Mutational analysis of a minibinder against a PadR-domain protein

The target was a transcription regulator PadR N-terminal domain-containing protein from unclassified Chloroflexota.

Target sequence: MVRRSLTIEHALLGVIQQGPLHGYQLHQQLCDPHGLGVVWRIKQAQLYAWLDKLEGDGYITSSMQPQETRPARRVYQLTAFGQRAFQEWLSTPVHAPRYMRQEFQAKLYFAQGGSPEQFARLVALQRTACQGWLADHQSQAVEEKDGHAYAWLVDQYRVGQIQAMLDWLDLCQGTLYRSQENTASQ

Starting binder sequence: HLENFSPDQVDEFYYRFAKRFGADAALRLPADEDEQIAAHLAKKALETGDIEPYLSEFARAFGLDQ

Predicted starting complex, target first:
């Protein structure tokens, strides 16, 4: 099967990587208003649909954790396959502009907690991809302006979006790289 | 009256629902209505010791048992 780019499934792997978690903790972390919760809104049923897929595909396992005064609760852990899938996903830029809104923002969330080298490499790769998209649209727009005004207008909208993505990537590097340097110095 | 249910019990109810009826059925659940019903049925399942009739009731409530 061709790879499906499912941002929430990979983000779940990233959250579970930080330690064994039960479903309530996972939902709280995915919806943290100062973290991943700015990227999306996730309902509880959606979480369990994705957990079922990840477990069935061998990316995670679950086990029952005893509790003193309550029934046992289900706890999730990454498999080795899940760990490798997350690391590959984290190191790979998104391949089309439509994935910059959620998927790349989720990658950035996890990359800022990793090494400065990993963060810088991801941002640089993404910037190169955006530059390629921009060049493709600019070349096409020059060719179409005089004969196809509607198509040209649609292309100009997309050119504007990609330029904003480039500006935003520069802002991310300037903002989050300084934060990492300050933490490392202190 | 639903304040007695535990997040862990609701978590397990949803886990078992997705295993029984599939991930696609779980994705079709309406976002606003299912959580209180799930909590109610999860409490009944815990009290009776048999979750299966309540998973089936949950599926029927949302037209997901076909």
């Amino acid at each position: 099967m061709v790879r499906r780019s499912l941002t929430i499934e990979h983000a779940l792997l990233g959250v579970i990587q930080q330690g064994p978690l039960h479903g309530y903790q996972l939902h709280q972390q995915l919806c943290d208003p100062h973290g991943l919760g700015v990227v999306w809104r996730i309902k509880q049923a959606q979480l369990y649909a994705w957990l079922d897929k990840l477990e069935g595909d061998g990316y995670i396992t679950s086990s029952m954790q005893p509790q003193e005064t309550r029934p046992a609760r289900r706890v999730y852990q990454l498999t080795a396959f899940g760990q490798r899938a997350f690391q590959e996903w984290l190191s790979t830029p998104v391949h089309a502009p439509r994935y910059m809104r959620q998927e790349f923002q989720a990658k950035l969330y996890f990359a800022q907690g990793g090494s400065p080298e990993q963060f810088a490499r991801l941002v640089a790769l993404q910037r190169t991809a955006c530059q390629g998209w921009l060049a493709d649209h600019q070349s096409q727009a020059v060719e179409e302006k005089d004969g196809h005004a509607y198509a040209w207008l649609v292309d100009q909208y997309r050119v504007g979006q990609i330029q904003a993505m480039l500006d935003w990537l520069d802002l991310c590097q300037g903002t989050l790289y300084r934060s990492q340097e300050n933490t490392a110095s202190q | 009256h639903l304040e007695n249910f535990s997040p862990d019990q609701v978590d397990e109810f949803y886990y078992r629902f997705a295993k029984r009826f599939g991930a696609d059925a779980a994705l079709r659940l309406p976002a606003d209505e299912d959580e209180q019903i799930a909590a109610h049925l999860a409490k009944k399942a815990l009290e009776t010791g048999d979750i299966e009739p309540y998973l089936s009731e949950f599926a029927r409530a949302f037209g997901l048992d076909q």

All structures and binding effects here are model predictions, and experiments might show otherwise.

The first design combined the binder mutations Tyr15→Phe in helix 1 and Asp34→Glu in helix 3, and computed binding went down. Phe15 still packed against target Tyr48, Arg74 and Tyr76 but, lacking a hydroxyl, lost the hydrogen bond and packing with target Glu55. That was the likelier cause, since either acid at position 34 only grazed target Ala45. The starting sequence remained the working design.

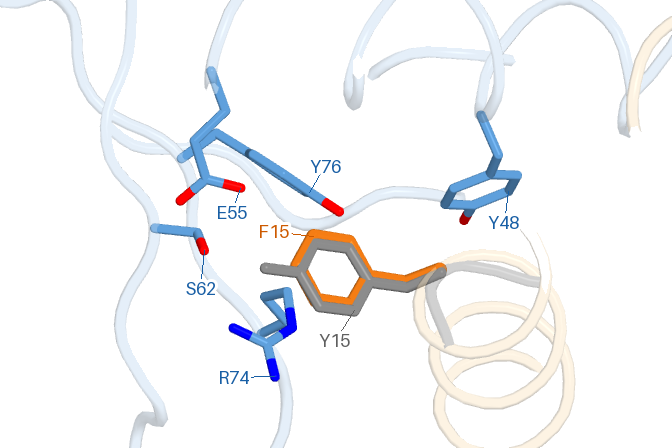
Tyr15→Phe near target Tyr48, Glu55, Arg74 and Tyr76, with the old side chain gray, the new one orange and target residues blue. Here and below, any dashes link polar atoms that lie close in one sampled model; a bond that most other predictions lack is treated as absent in the text.

Pro7→Phe with Val10→Ser, both in helix 1, was predicted to be neutral. Phe7 extended proline's contact with target Tyr24 to Gly23, His27 and Gln44, and Ser10 hydrogen-bonded to Gln44, which valine had hardly reached. Binder Asp8 lost its contacts, perhaps offsetting these gains, and the pair was not kept.

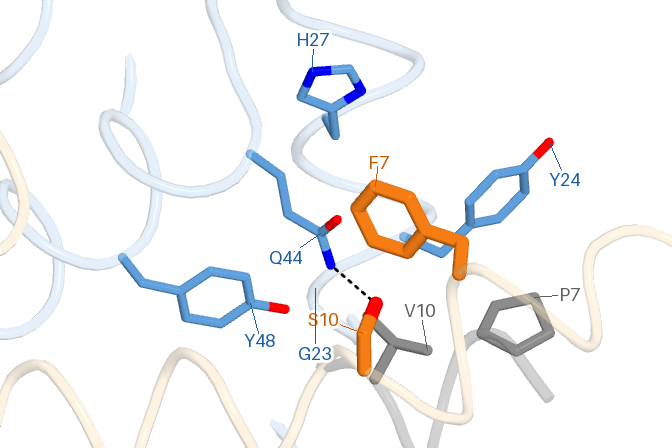
Pro7→Phe and Val10→Ser near target Tyr24, His27 and Gln44.

Pairing Pro7→Phe with the neighboring Asp8→Ile lowered predicted affinity. Asp8 had hydrogen-bonded to target Gln67 and packed against Arg73, and isoleucine cannot supply that bond. The complex was too uncertain for new contacts to be assigned.

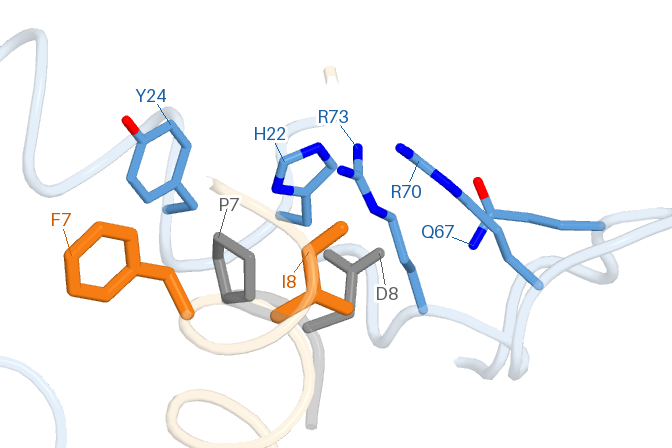
Pro7→Phe and Asp8→Ile near target Tyr24, Gln67 and Arg73.

Ala18→Ser and Lys19→His, further along helix 1, were disfavored by the calculation. Ala18 had rested against target Asp52, while Lys19 formed salt bridges with Asp52 and Glu55. No reliable binding mode emerged, but a shorter, largely uncharged histidine would plausibly serve this acidic patch less well.

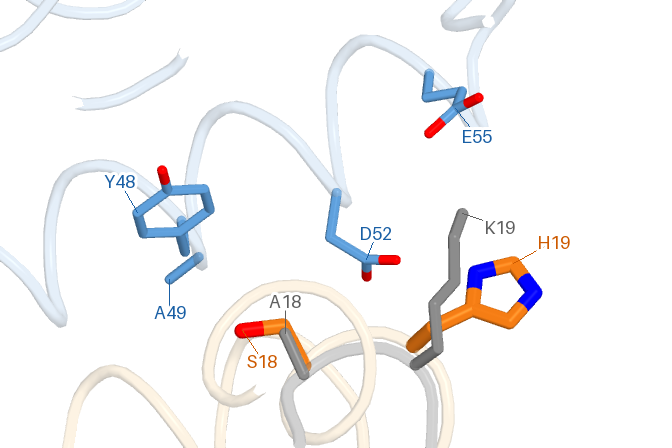
Ala18→Ser and Lys19→His near target Asp52 and Glu55.

Leu27→Ile in helix 2 was predicted to diminish binding. Isoleucine kept the contact with target Ala49 but exchanged Gln46 for Trp50, and binder Ala23 came away from target Lys53. Branching closer to the backbone may have altered how the helix lay on the target.

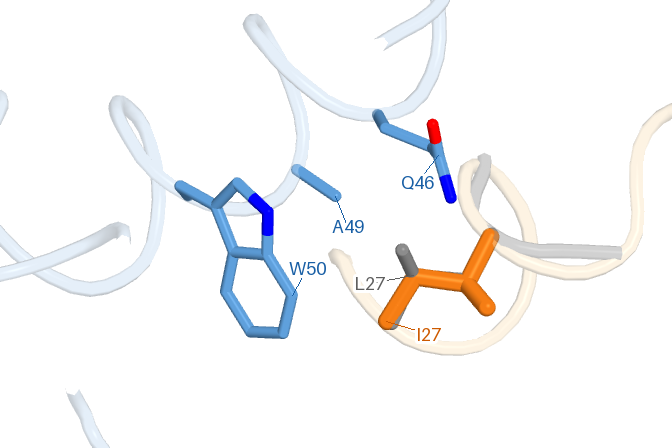
Leu27→Ile near target Gln46, Ala49 and Trp50.

With Asp11→Glu in helix 1 and Leu27→Val, computed binding fell sharply, and the binder could not be placed reliably. Asp11 had packed against target Gly23, Tyr24 and Tyr48, hydrogen-bonding to Gln44, Tyr48 and the Tyr24 backbone. A longer acid might not fit this network, although the shortened side chain at position 27 could also have been responsible.

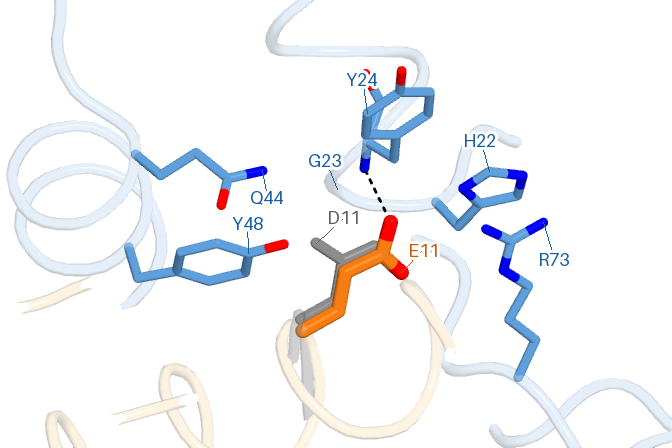
Asp11→Glu near target Tyr24, Gln44 and Tyr48.

Asp8→Ile alone was predicted to be strongly deleterious and gave no dependable complex. In the starting background, the polar contact with target Gln67 and the charge near Arg73 apparently helped position the binder.

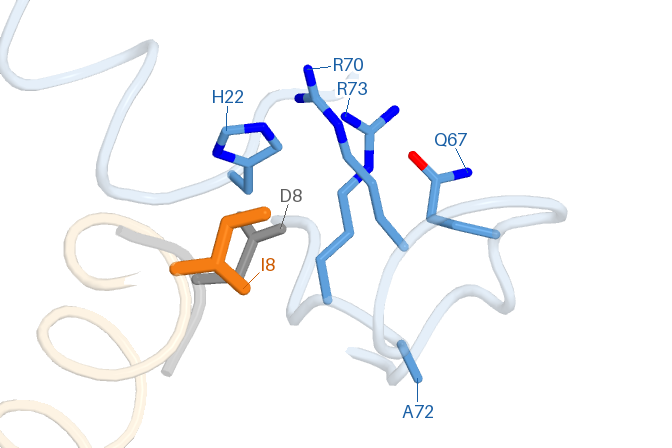
Asp8→Ile near target Gln67 and Arg73.

Glu12→Asn in helix 1 with Leu27→Lys gave much lower predicted affinity and an uncertain placement. The first mutation removed the charge that paired with target Arg74, and the second put a charge where leucine had packed against target Gln46 and Ala49. Either could have contributed.

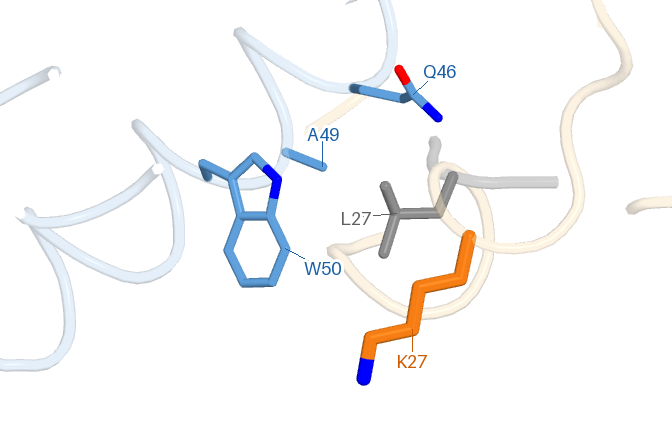
Leu27→Lys near target Gln46, Ala49 and Trp50.

Glu12→Met with Ala31→Val in helix 3 was heavily disfavored by the calculation, again without a trustworthy structure. Methionine could not form the salt bridge to target Arg74, and valine added bulk where alanine had met target Lys43. The two effects were not separated.

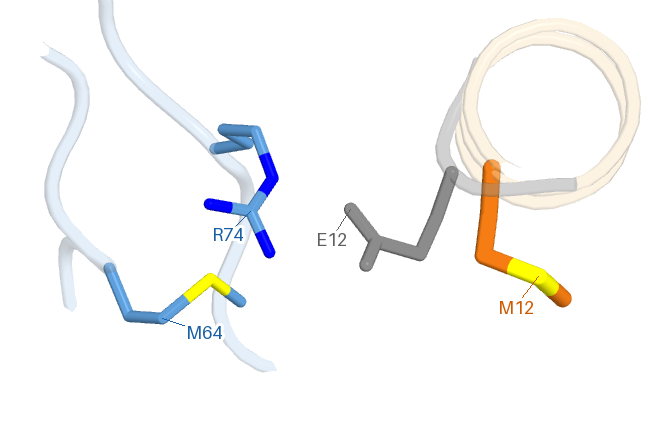
Glu12→Met near target Met64 and Arg74.

Pro7→Phe with Ala26→Leu in helix 2 was predicted to boost binding substantially. Phe7 packed on target Tyr24, as proline had, while Leu26 reached beyond target Ala49 to Ala45 and Tyr48. This broader nonpolar contact may have outweighed losses at binder Asp11 and Tyr15, though Leu26 was never tested alone. The pair became the working design.

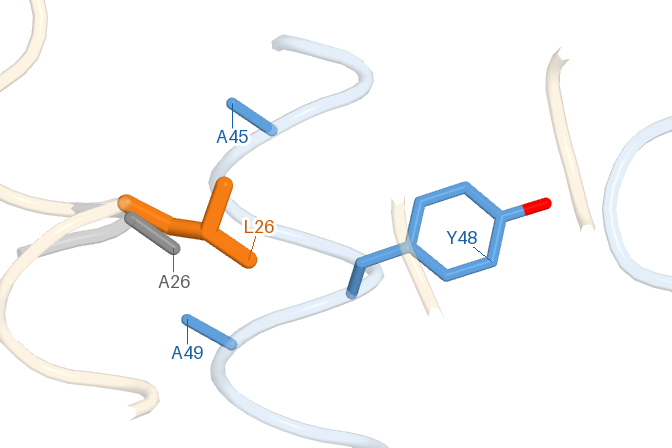
Ala26→Leu near target Ala45, Tyr48 and Ala49.

On that background, Glu12→Gln lowered computed binding. The salt bridge with target Arg74 became a hydrogen bond. Because glutamine nearly matches glutamate in size, the result suggested that the negative charge itself mattered.

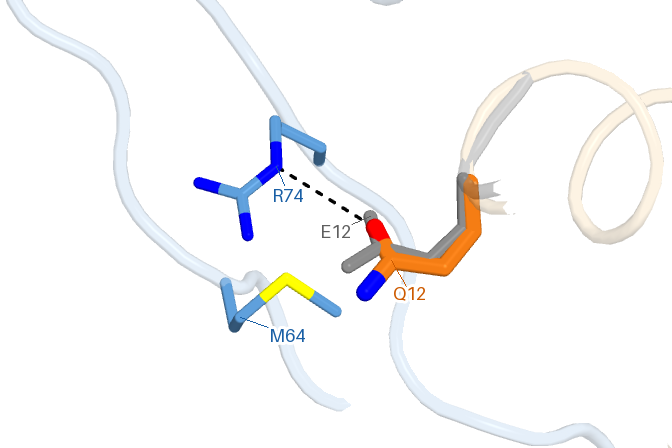
Glu12→Gln near target Met64 and Arg74.

Predicted affinity was far lower with Tyr15→Leu. Tyrosine had packed against and hydrogen-bonded to target Glu55 and Arg74, whereas leucine retained only the Arg74 packing. Binder Lys19 also lost its salt bridge to Glu55. Together with the phenylalanine design, this pointed to a need for a hydroxyl held out on a ring.

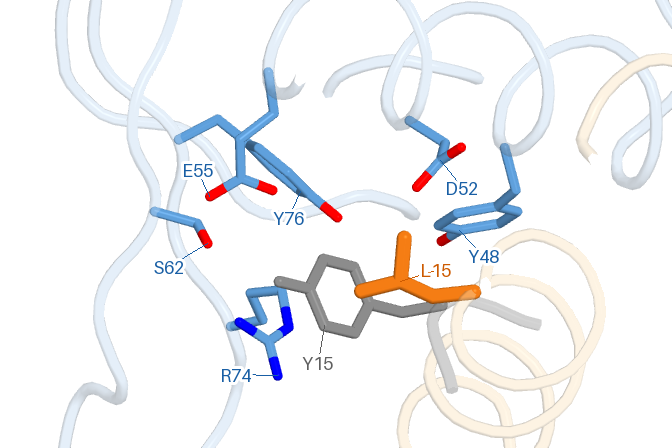
Tyr15→Leu near target Tyr48, Glu55 and Arg74.

Asp8→Ile with Val10→Ser was predicted to be beneficial. Ile8 gave up the hydrogen bond to target Gln67 but packed against Tyr24 as well as Arg73, and Ser10 hydrogen-bonded to target Gln44. Binder Asn4 gained contact with Tyr24, while Phe7 added packing on target His27 and a backbone hydrogen bond to Gln44. Given its earlier results, Ile8 apparently depended on the accompanying mutations. Both changes entered the working design.

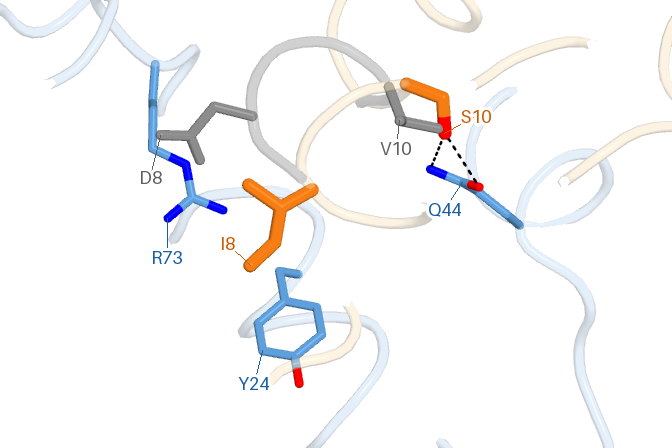
Asp8→Ile and Val10→Ser near target Tyr24, Gln44 and Arg73, with the old binder laid onto the new pose.

Computed binding went down with Phe7→Pro and Asp24→Glu, the latter in helix 2. Either acid formed a salt bridge with target Lys53, but proline kept none of phenylalanine's contacts with target Tyr24, His27 and Gln44. Removal of the aromatic ring was therefore the more probable cause.

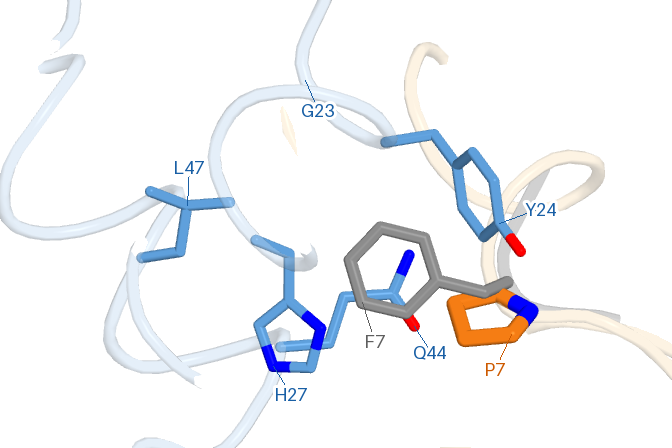
Phe7→Pro near target Tyr24, His27 and Gln44.

Ser10→Tyr with Asp11→Tyr was predicted to diminish binding severely. Tyr10 met target Pro71 instead of Gln44, and Tyr11 made no lasting contact, forfeiting aspartate's hydrogen bonds to target Gln44 and Tyr48 and its salt bridge to Arg73. Binder Phe7 also left target Tyr24 and His27, suggesting that the bulky rings displaced the helix.

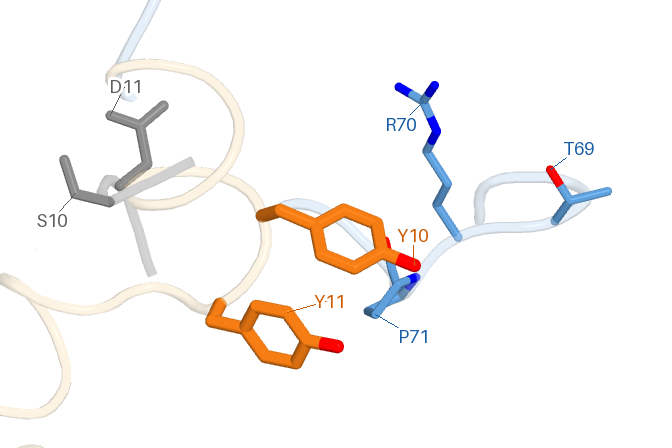
Ser10→Tyr and Asp11→Tyr near target Thr69, Arg70 and Pro71, with the old binder laid onto the new pose.

The calculation strongly disfavored Glu12→Trp. Glutamate had packed on target Met64 and paired with Arg74, while tryptophan held no stable contact. Binder Asp11 and Tyr15 also lost their bonds to target Arg73 and Glu55, respectively, so the large, uncharged ring seemed to disturb its neighbors.

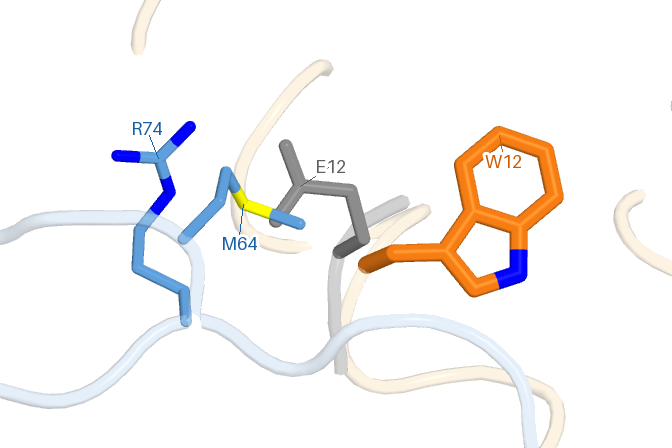
Glu12→Trp near target Met64 and Arg74.

Ser10→Ile brought a large drop in predicted affinity. Isoleucine only brushed target Gln44, to which serine had hydrogen-bonded. Binder Phe7 lost its backbone bond to Gln44, and Asp11 its salt bridge to target Arg73. As with tyrosine, the larger side chain may have prevented a close approach.

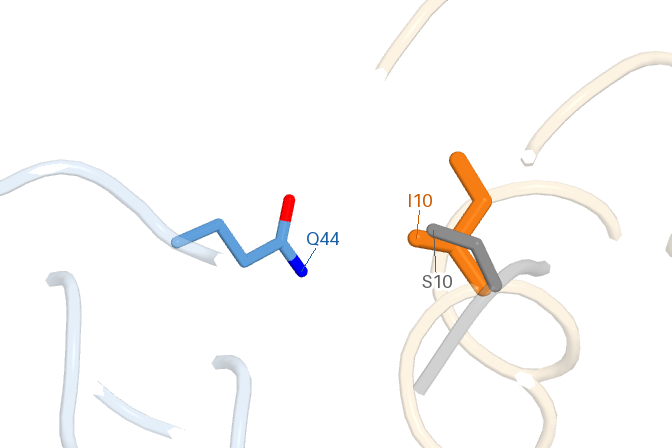
Ser10→Ile near target Gln44.

With Asp34→Ser in helix 3, computed binding went up. Aspartate had scarcely touched target Ala45 and serine made no persistent contact, so any benefit was probably indirect. Binder Ala31 gained packing and Asp32 a salt bridge with target Lys43, although binder Ser10 and Glu35 lost hydrogen bonds to target Gln44. The mutation was kept.

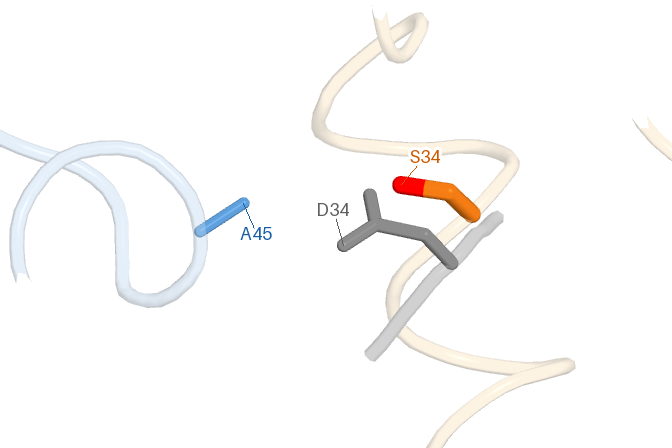
Asp34→Ser near target Ala45.

This design was the best overall, with a confidently modelled interface and much higher predicted affinity than the start. It carried Pro7→Phe, Asp8→Ile, Val10→Ser, Ala26→Leu and Asp34→Ser.

Final binder sequence: HLENFSFIQSDEFYYRFAKRFGADALLRLPADESEQIAAHLAKKALETGDIEPYLSEFARAFGLDQ

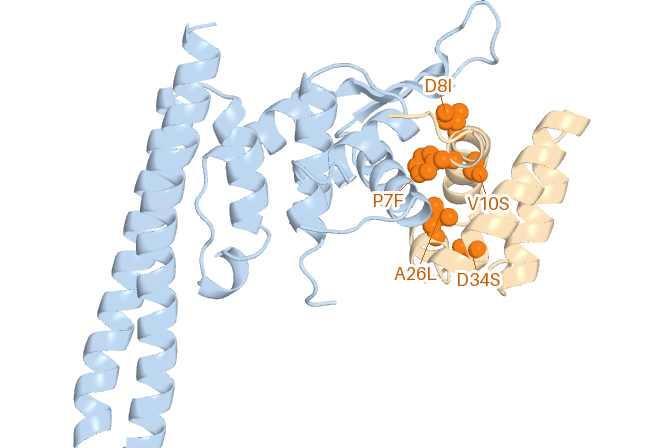
The final complex, with the target pale blue, the binder pale orange and side chains that differ from the start as orange spheres.

Taken together, the predictions favored a binder whose first helix matched the target's polar groups closely. This meant a short acid at position 11 for target Tyr24, Gln44, Tyr48 and Arg73, a negative charge at 12 for Arg74, and tyrosine at 15 for Glu55. Lysine at 19 suited target Asp52 and Glu55, although it and Asp11 were changed only alongside other residues.

Around this core, the calculations favored an aromatic ring at binder position 7 against target Tyr24 and His27, and leucines at 26 and 27 over the target helix spanning Ala45 to Trp50. Serine was preferred at 10, perhaps as much for its small size as for its hydrogen bond, and also at 34. Isoleucine at 8 was favored only in the company of Phe7, Ser10 and Leu26. The changes to avoid, on these predictions, were added bulk at 10 or 11, loss of charge at 12 or 19, loss of the hydroxyl at 15, and replacement of Leu27 with a β-branched or charged residue.